# Minibinder interface with a putative Bacillales NAD(P)H nitroreductase

The starting design is a 70-residue minibinder with three helices, modelled against a putative NAD(P)H nitroreductase from Bacillales.

Target sequence: MTIADTIRSRRSIRSFNARPVSTDLIVELLNDAVWAPNHGMREPWRFILAERAEAKEHVASLMLESVQNMKLMKLMPGKLQQALKNKISRMPAHLIVVMKNEKDHHKQEEDYAAVSCVIQNFQLLAWEQGLGMIWSTMEYIHSPIFCEGLSVKSDERIVGVLHMGYFDKTPKPKSRTSAEQKLTLL

Starting binder sequence: GFDVDLSGMSRKELRKALRKILRELVKHGFMDEDDDFFKYFVDDDLDDLDDDDLKSYINFFSQIVAFLVN

Predicted complex (target, then binder):
Amino acid sequence: MTIADTIRSRRSIRSFNARPVSTDLIVELLNDAVWAPNHGMREPWRFILAERAEAKEHVASLMLESVQNMKLMKLMPGKLQQALKNKISRMPAHLIVVMKNEKDHHKQEEDYAAVSCVIQNFQLLAWEQGLGMIWSTMEYIHSPIFCEGLSVKSDERIVGVLHMGYFDKTPKPKSRTSAEQKLTLL
Amino acid sequence: GFDVDLSGMSRKELRKALRKILRELVKHGFMDEDDDFFKYFVDDDLDDLDDDDLKSYINFFSQIVAFLVN
């Protein structure tokens, strides 16, 4: 499979089968993924992996508490609360991608781009292994409850949570606008 | 996800979109139409939400449906 084939075939996966995800495989793929370009060799990323049952339960509980603390969500029906907690705790693995903050806004933008490259490298590498994921940036990941519960420091932020696992169904592709339509030749 | 382009939608269109999304949760058993939570978000008589609030809830519940229904 060529790099182009992998880029075009990769899908966001939200439904996973029961096959466990190997921590050793995730570490191996991350070691390749971190070969993204990054200005100043700051390497502004770190990772938190929740693969063991208790760790996944912890992430699910923090997510639910964070959502319940949002305006107008404290009265969410119990059925919905339990369904959300169960879904997150039963997913095969969660990779929380954390970034060191920079006071200089230019460096912060460079570093966010660098972390995003690492995430995309990881998604493509995982896809070649049959491991699917979705990169979630839902608002709750920025809450103090979620961040502090995962020991994310005040000079850091979560860039995303990658929910990952093996899967049985590949979603249909969505098209892209041809690059020529957004290209200006000078 | 269930990212929906909400730019240019009228307030009436936003309310309709939110109601449709919450009804997916009702259809799949995650809430009831009689729940005060459901009525708060879809009943025009109780709607004190501005357009930005509506867009935020549409985005949030679209992602919730994506997690739970698919």

The interface is largely hydrophobic. The binder's L25, F30 and M31 meet target P77, L80 and A83, while F37, Y40, L49, Y57 and F61 gather around target L72 and M73. Further along helix 3, the binder reaches target M138, L84, K87 and M91.

All structures and effects on binding described here come from computation, not experiment. Each variant is compared with the baseline, the best design up to that point.

## 1. L25W, F30Q, F67T, L68W

Together, L25W, F30Q, F67T and L68W are predicted to be harmful. The binder adopts a different pose. W25 loses target L80, and Q30 leaves target L80 and A83 to hydrogen-bond with the backbone of target R14. T67 only grazes R14, and W68 trades target A83, L84 and K87 for I134. Reshaping several hydrophobic contacts at once probably undoes the original fit.

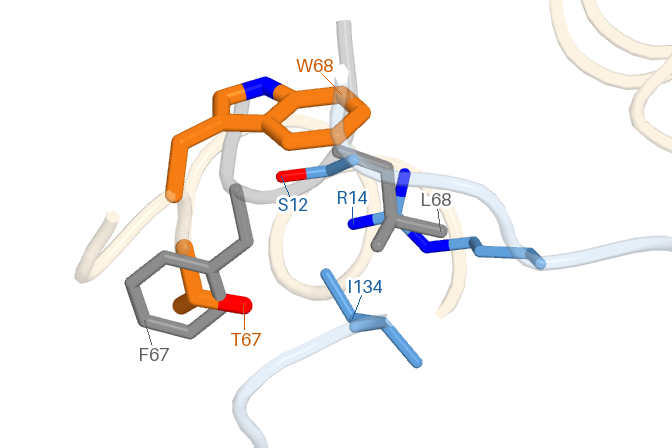
L68W and F67T near target S12, R14 and I134, with the old binder laid onto the new pose, old side chains in gray, new ones in orange and target residues in blue. The close-ups each come from a single predicted structure, whose polar contacts are dashed; a bond that most other predictions lack is treated as absent in the text.

## 2. F67D

The predicted effect of F67D is negative. The binder's F67, late in helix 3, lies against target M91 and H163 and makes a backbone hydrogen bond to target K87. With aspartate, no reliable pose emerges. A short, charged side chain likely suits this partly nonpolar surface poorly.

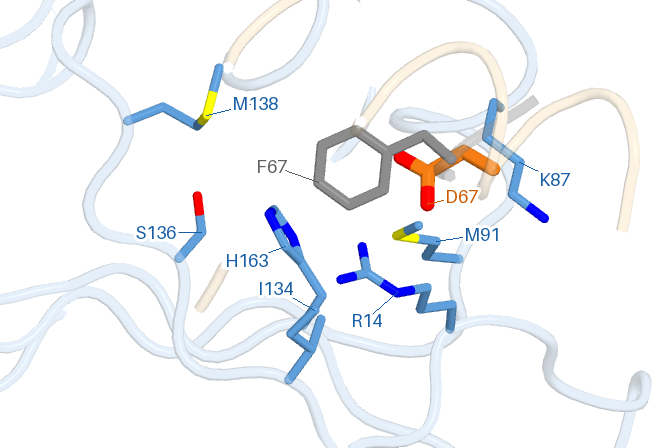
F67D with target K87, M91, H163 and nearby residues.

## 3. F61H

F61H, in helix 3, is predicted to be damaging. The side chain shifts from target M73 to M76. Binder F37 also loses target M73, Y40 loses target L72, and Y57 loses its hydrogen bond to the target K71 backbone. F67 gains contacts with target L84 and K87, but the polar imidazole appears to unsettle the hydrophobic cluster around M73.

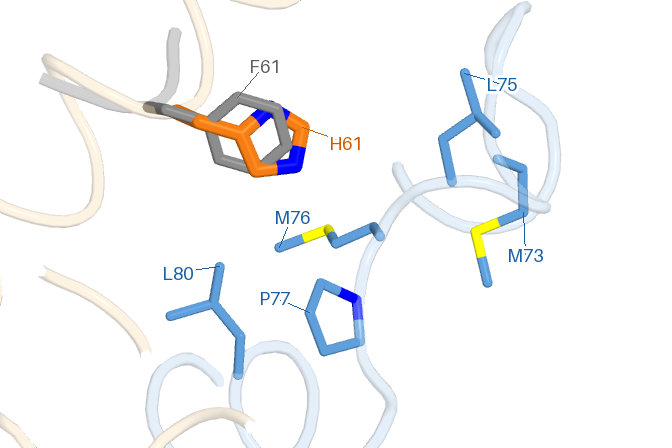
F61H with target M73, L75, M76, P77 and L80.

## 4. F67L

F67L is predicted to be advantageous and enters the baseline. Leucine keeps the contact with target M91 but gives up target H163 and the backbone hydrogen bond to target K87. These contacts alone do not explain the gain. A smaller side chain that is still hydrophobic may fit more easily than the ring.

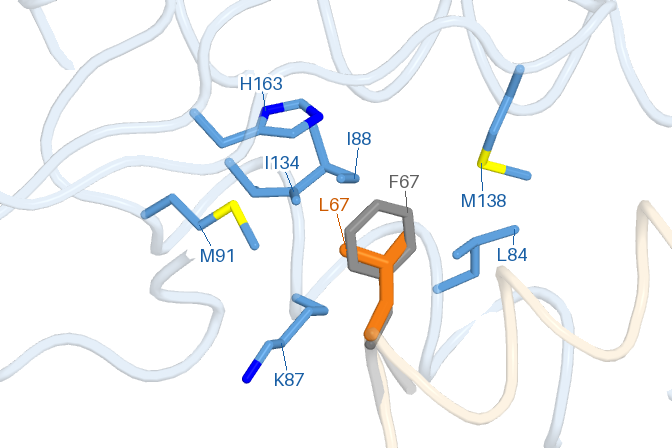
F67L with target K87, I88, M91, H163 and nearby residues.

## 5. Q63N

Q63N is predicted to be harmless, with essentially no change, and is not kept. Both amides rest on target M138 from helix 3, so one methylene seems to matter little here. Binder F2 picks up a contact with target I134 without evident benefit.

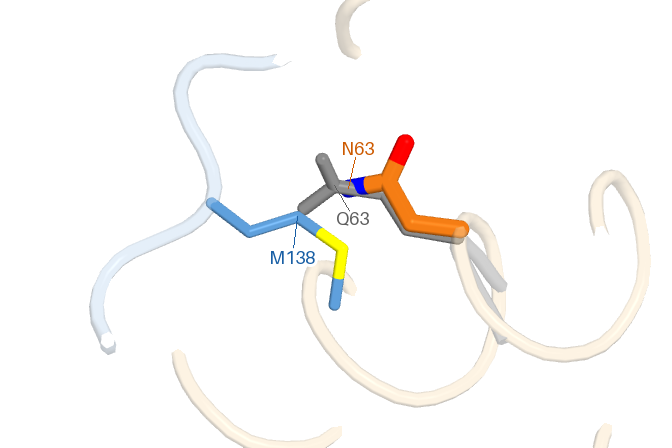
Q63N beside target M138.

## 6. M31I, D35L, F60H, I64M

For M31I, D35L, F60H and I64M, the predicted effect is strongly negative. In the baseline, the binder's loop residues M31 and D35 touch target P77, F60 covers target V67, M73 and M138, and I64 meets target L84 and M138. The variant cannot be placed with confidence. A polar histidine among hydrophobic residues is one possible cause, but no mutation is tested alone.

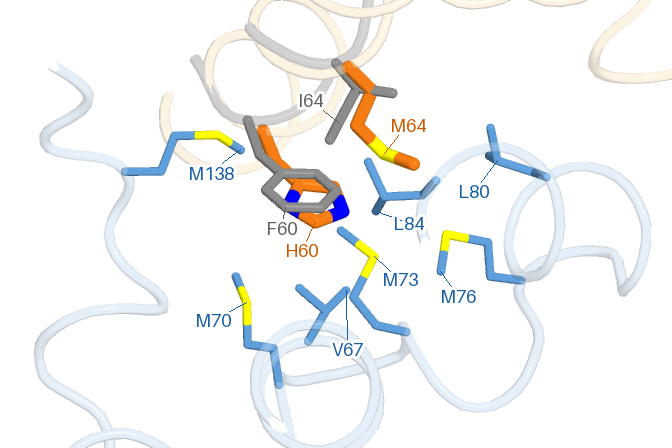
F60H and I64M laid onto the earlier design's pose, near target V67, M73, L84 and M138.

## 7. F30I, L49R, F61L, I64A

The combination of F30I, L49R, F61L and I64A is predicted to be harmful. I30 touches target L80 but loses the backbone hydrogen bond to it and the contact with target A83. R49 leaves target L72, L61 slips off target M73, and A64 retains target L84 but not M138. Binder Y57 also loses its hydrogen bond. The cost plausibly comes from thinner packing in several places, despite new contacts from binder F60 to target M76 and L84.

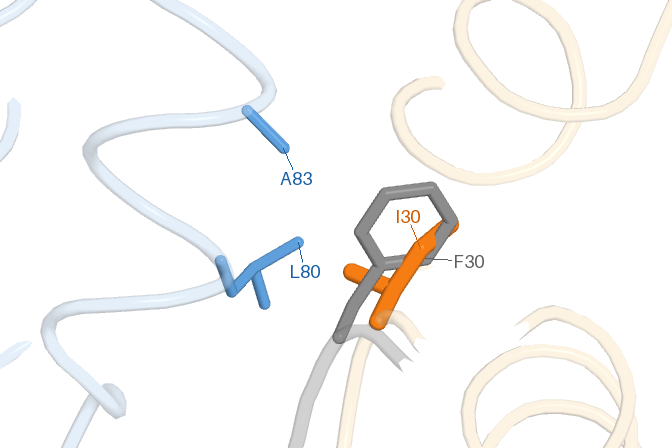
F30I with target L80 and A83.

## 8. F30Y, F37M, F60V, A66D

F30Y, F37M, F60V and A66D are predicted to be highly advantageous, and all four join the baseline. In helix 2, M37 keeps target L75, M76 and P77 and adds M73. V60 meets target M70 in place of V67, M73 and M138. Y30 stays on target A83 but loses the backbone hydrogen bond to L80, and D66 only brushes target R14.

Elsewhere, binder G29 gains a backbone hydrogen bond to target K79, F41 reaches target L72, and L67 reaches target I88. The salt bridge from binder D53 to target K71 disappears, as does binder I64's contact with target M138. Replacing two rigid rings with a flexible methionine and a compact valine may let the helices settle better, though the credit belongs to the set.

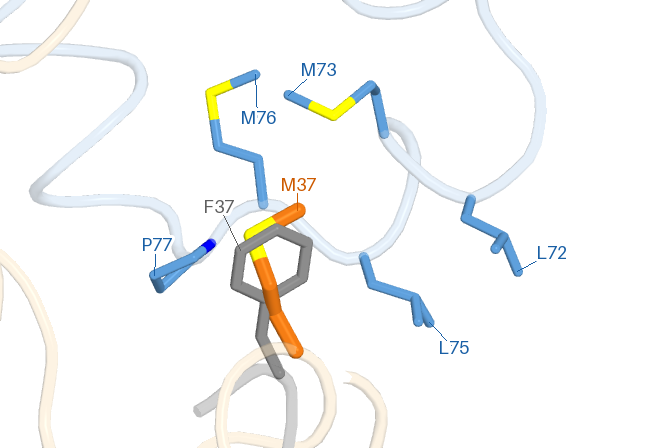
F37M with target L72, M73, L75, M76 and P77.

## 9. F41L

F41L is predicted to be damaging. From helix 2, the binder's phenylalanine reaches target L72, whereas leucine makes no lasting contact, probably because it is too short. Binder M37 also loses target P77. The restored salt bridge from binder D53 to target K71 and a contact from D66 to target R14 do not compensate.

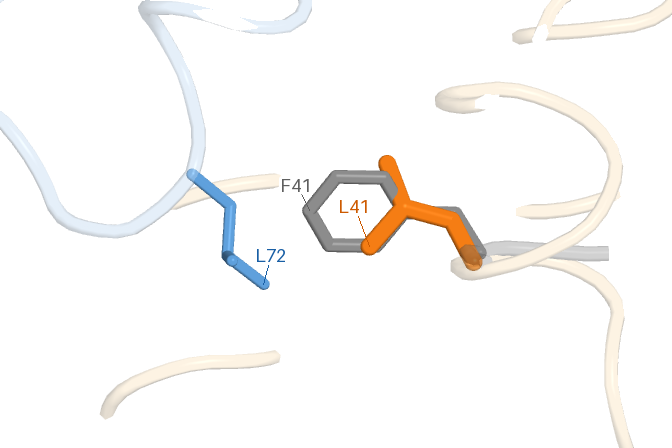
F41L beside target L72.

## 10. V4I, Y40I, D48G, F61L

The predicted effect of V4I, Y40I, D48G and F61L is positive, and the baseline takes all four. Binder loop positions 4 and 48 have no stable target contact before or after. I40 touches target L72 and L75 more lightly than tyrosine does, and L61 holds target M73, unlike in variant 7. Binder M37, L49 and L68 lose target P77, L72 and L84, respectively. The contacts leave this improvement unexplained.

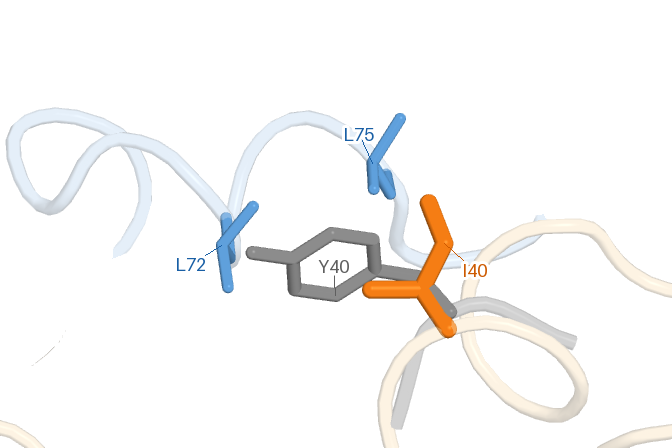
Y40I with target L72 and L75.

## 11. F2K

F2K is predicted to be tolerated, with about the same result as the baseline, and is not adopted. The binder's F2, in the N-terminal loop, only skims target R14, and lysine finds no consistent partner. The position seems peripheral.

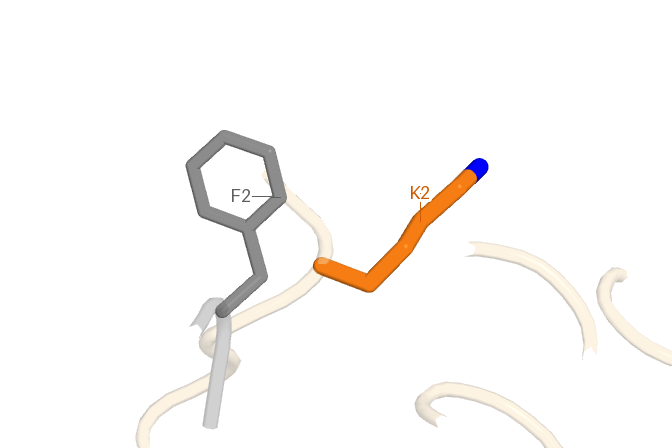
F2K with the old binder laid onto the new pose and no target residue close enough to draw.

## 12. G1V, Y30P, D32E, Y57H

As a group, G1V, Y30P, D32E and Y57H are predicted to be very harmful. V1 grazes target R14, and E32 preserves the salt bridge to target K79. P30 gains a backbone hydrogen bond to target L80 but loses A83. H57 keeps tyrosine's hydrogen bond to the target L72 backbone but no longer packs against that residue. Binder L49 and D53 gain contacts around target K71 and L72. Losing both tyrosine rings may contribute, but the modest contact changes do not account for so large a drop.

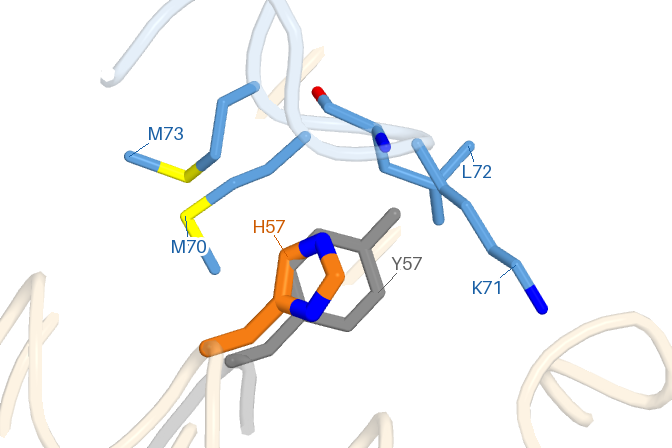
Y57H with target M70, K71, L72 and M73.

## 13. Y30Q, D35Q, L67F, L68A

Y30Q, D35Q, L67F and L68A are predicted to be severely damaging. In the baseline, binder Y30 covers target L80 and A83, D35 touches target P77, L67 meets target I88, and L68 meets target A83 and K87. The variant has no dependable pose. It removes hydrophobic cover from both sides of target A83 and reverses variant 4, either of which could contribute.

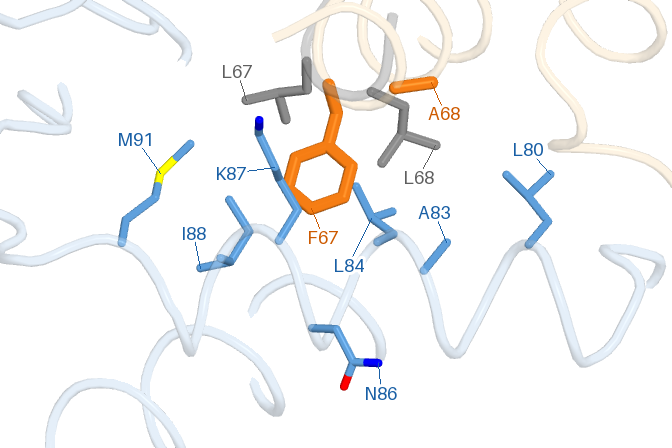
L67F and L68A laid onto the earlier design's pose, near target A83, K87 and I88.

## 14. Y57F

The predicted effect of Y57F is negative. The helix 3 ring still lies on target L72 and M73, but the hydrogen bond to the L72 backbone and the contact with target M70 are gone. Binder M37 and L67 lose target M73 and I88, while L49 and D53 engage target L72 and K71. Since only a hydroxyl is removed, that group probably helps position the binder.

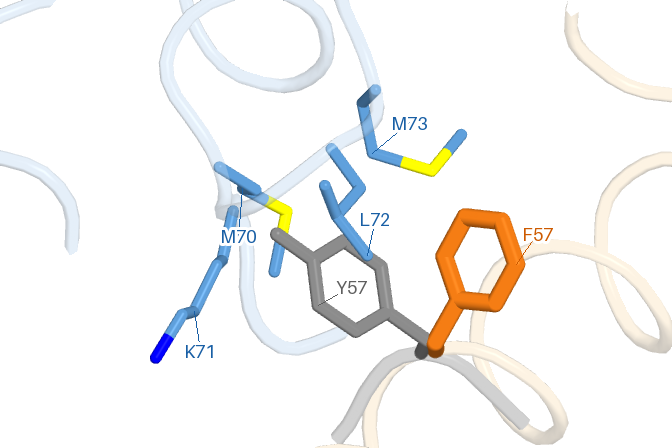
Y57F with target M70, K71, L72 and M73.

## 15. F2Q, I40E, Y57F, L68V

With F2Q, I40E, Y57F and L68V, the predicted effect is strongly negative. Q2 still only skims target R14, E40 sets a charge against target L75, and V68 keeps target A83 while exchanging K87 for L84. F57 again lacks the hydrogen bond. Binder G29 loses its bond to target K79, and both M37 and L61 leave target M73, although L49 and D53 gain contacts as in variant 14. The drop exceeds that of Y57F alone, suggesting an added cost from the other mutations.

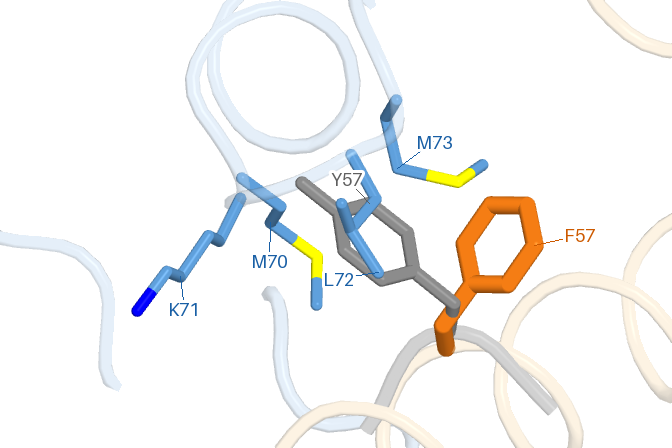
Y57F in the four-mutation variant, with target M70, K71, L72 and M73.

## What this target wants from a binder

The best design is variant 10, predicted to bind far better than the start and modelled with a confident interface. It carries V4I, F30Y, F37M, Y40I, D48G, F60V, F61L, A66D and F67L.

Final binder sequence: GFDIDLSGMSRKELRKALRKILRELVKHGYMDEDDDMFKIFVDDDLDGLDDDDLKSYINVLSQIVDLLVN

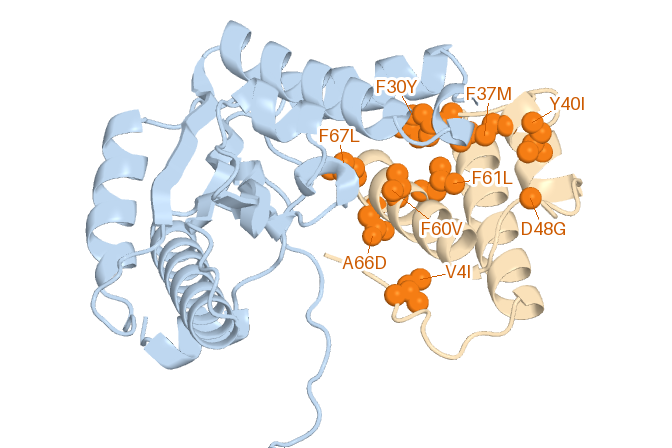
The final complex, with the target in pale blue, the binder in pale orange and side chains that differ from the start as orange spheres.

The predictions favor hydrophobic cover of two target patches. Around target M70 to M76, the binder uses M37, F41, Y57, V60 and L61. Single mutations support phenylalanine over leucine at 41, tyrosine with its hydrogen bond over phenylalanine at 57, and a nonpolar residue over histidine at 61. M37 and V60 are supported only as part of a set.

Along target L80 to I88, the binder uses L25, Y30, I64, L67 and L68, with leucine favored over phenylalanine or aspartate at 67. Between the patches, binder M31 and D35 touch target P77, while G29 and D32 make polar contacts with target K79. Binder positions 2 and 63 accept the single changes tried.

The predictions argue against putting charge on these hydrophobic contacts, or giving up packing to gain the salt bridge with target K71, which returns only in poorer variants. They also do not simply reward bulk, since every improvement includes replacing an aromatic ring with a nonaromatic hydrophobic side chain.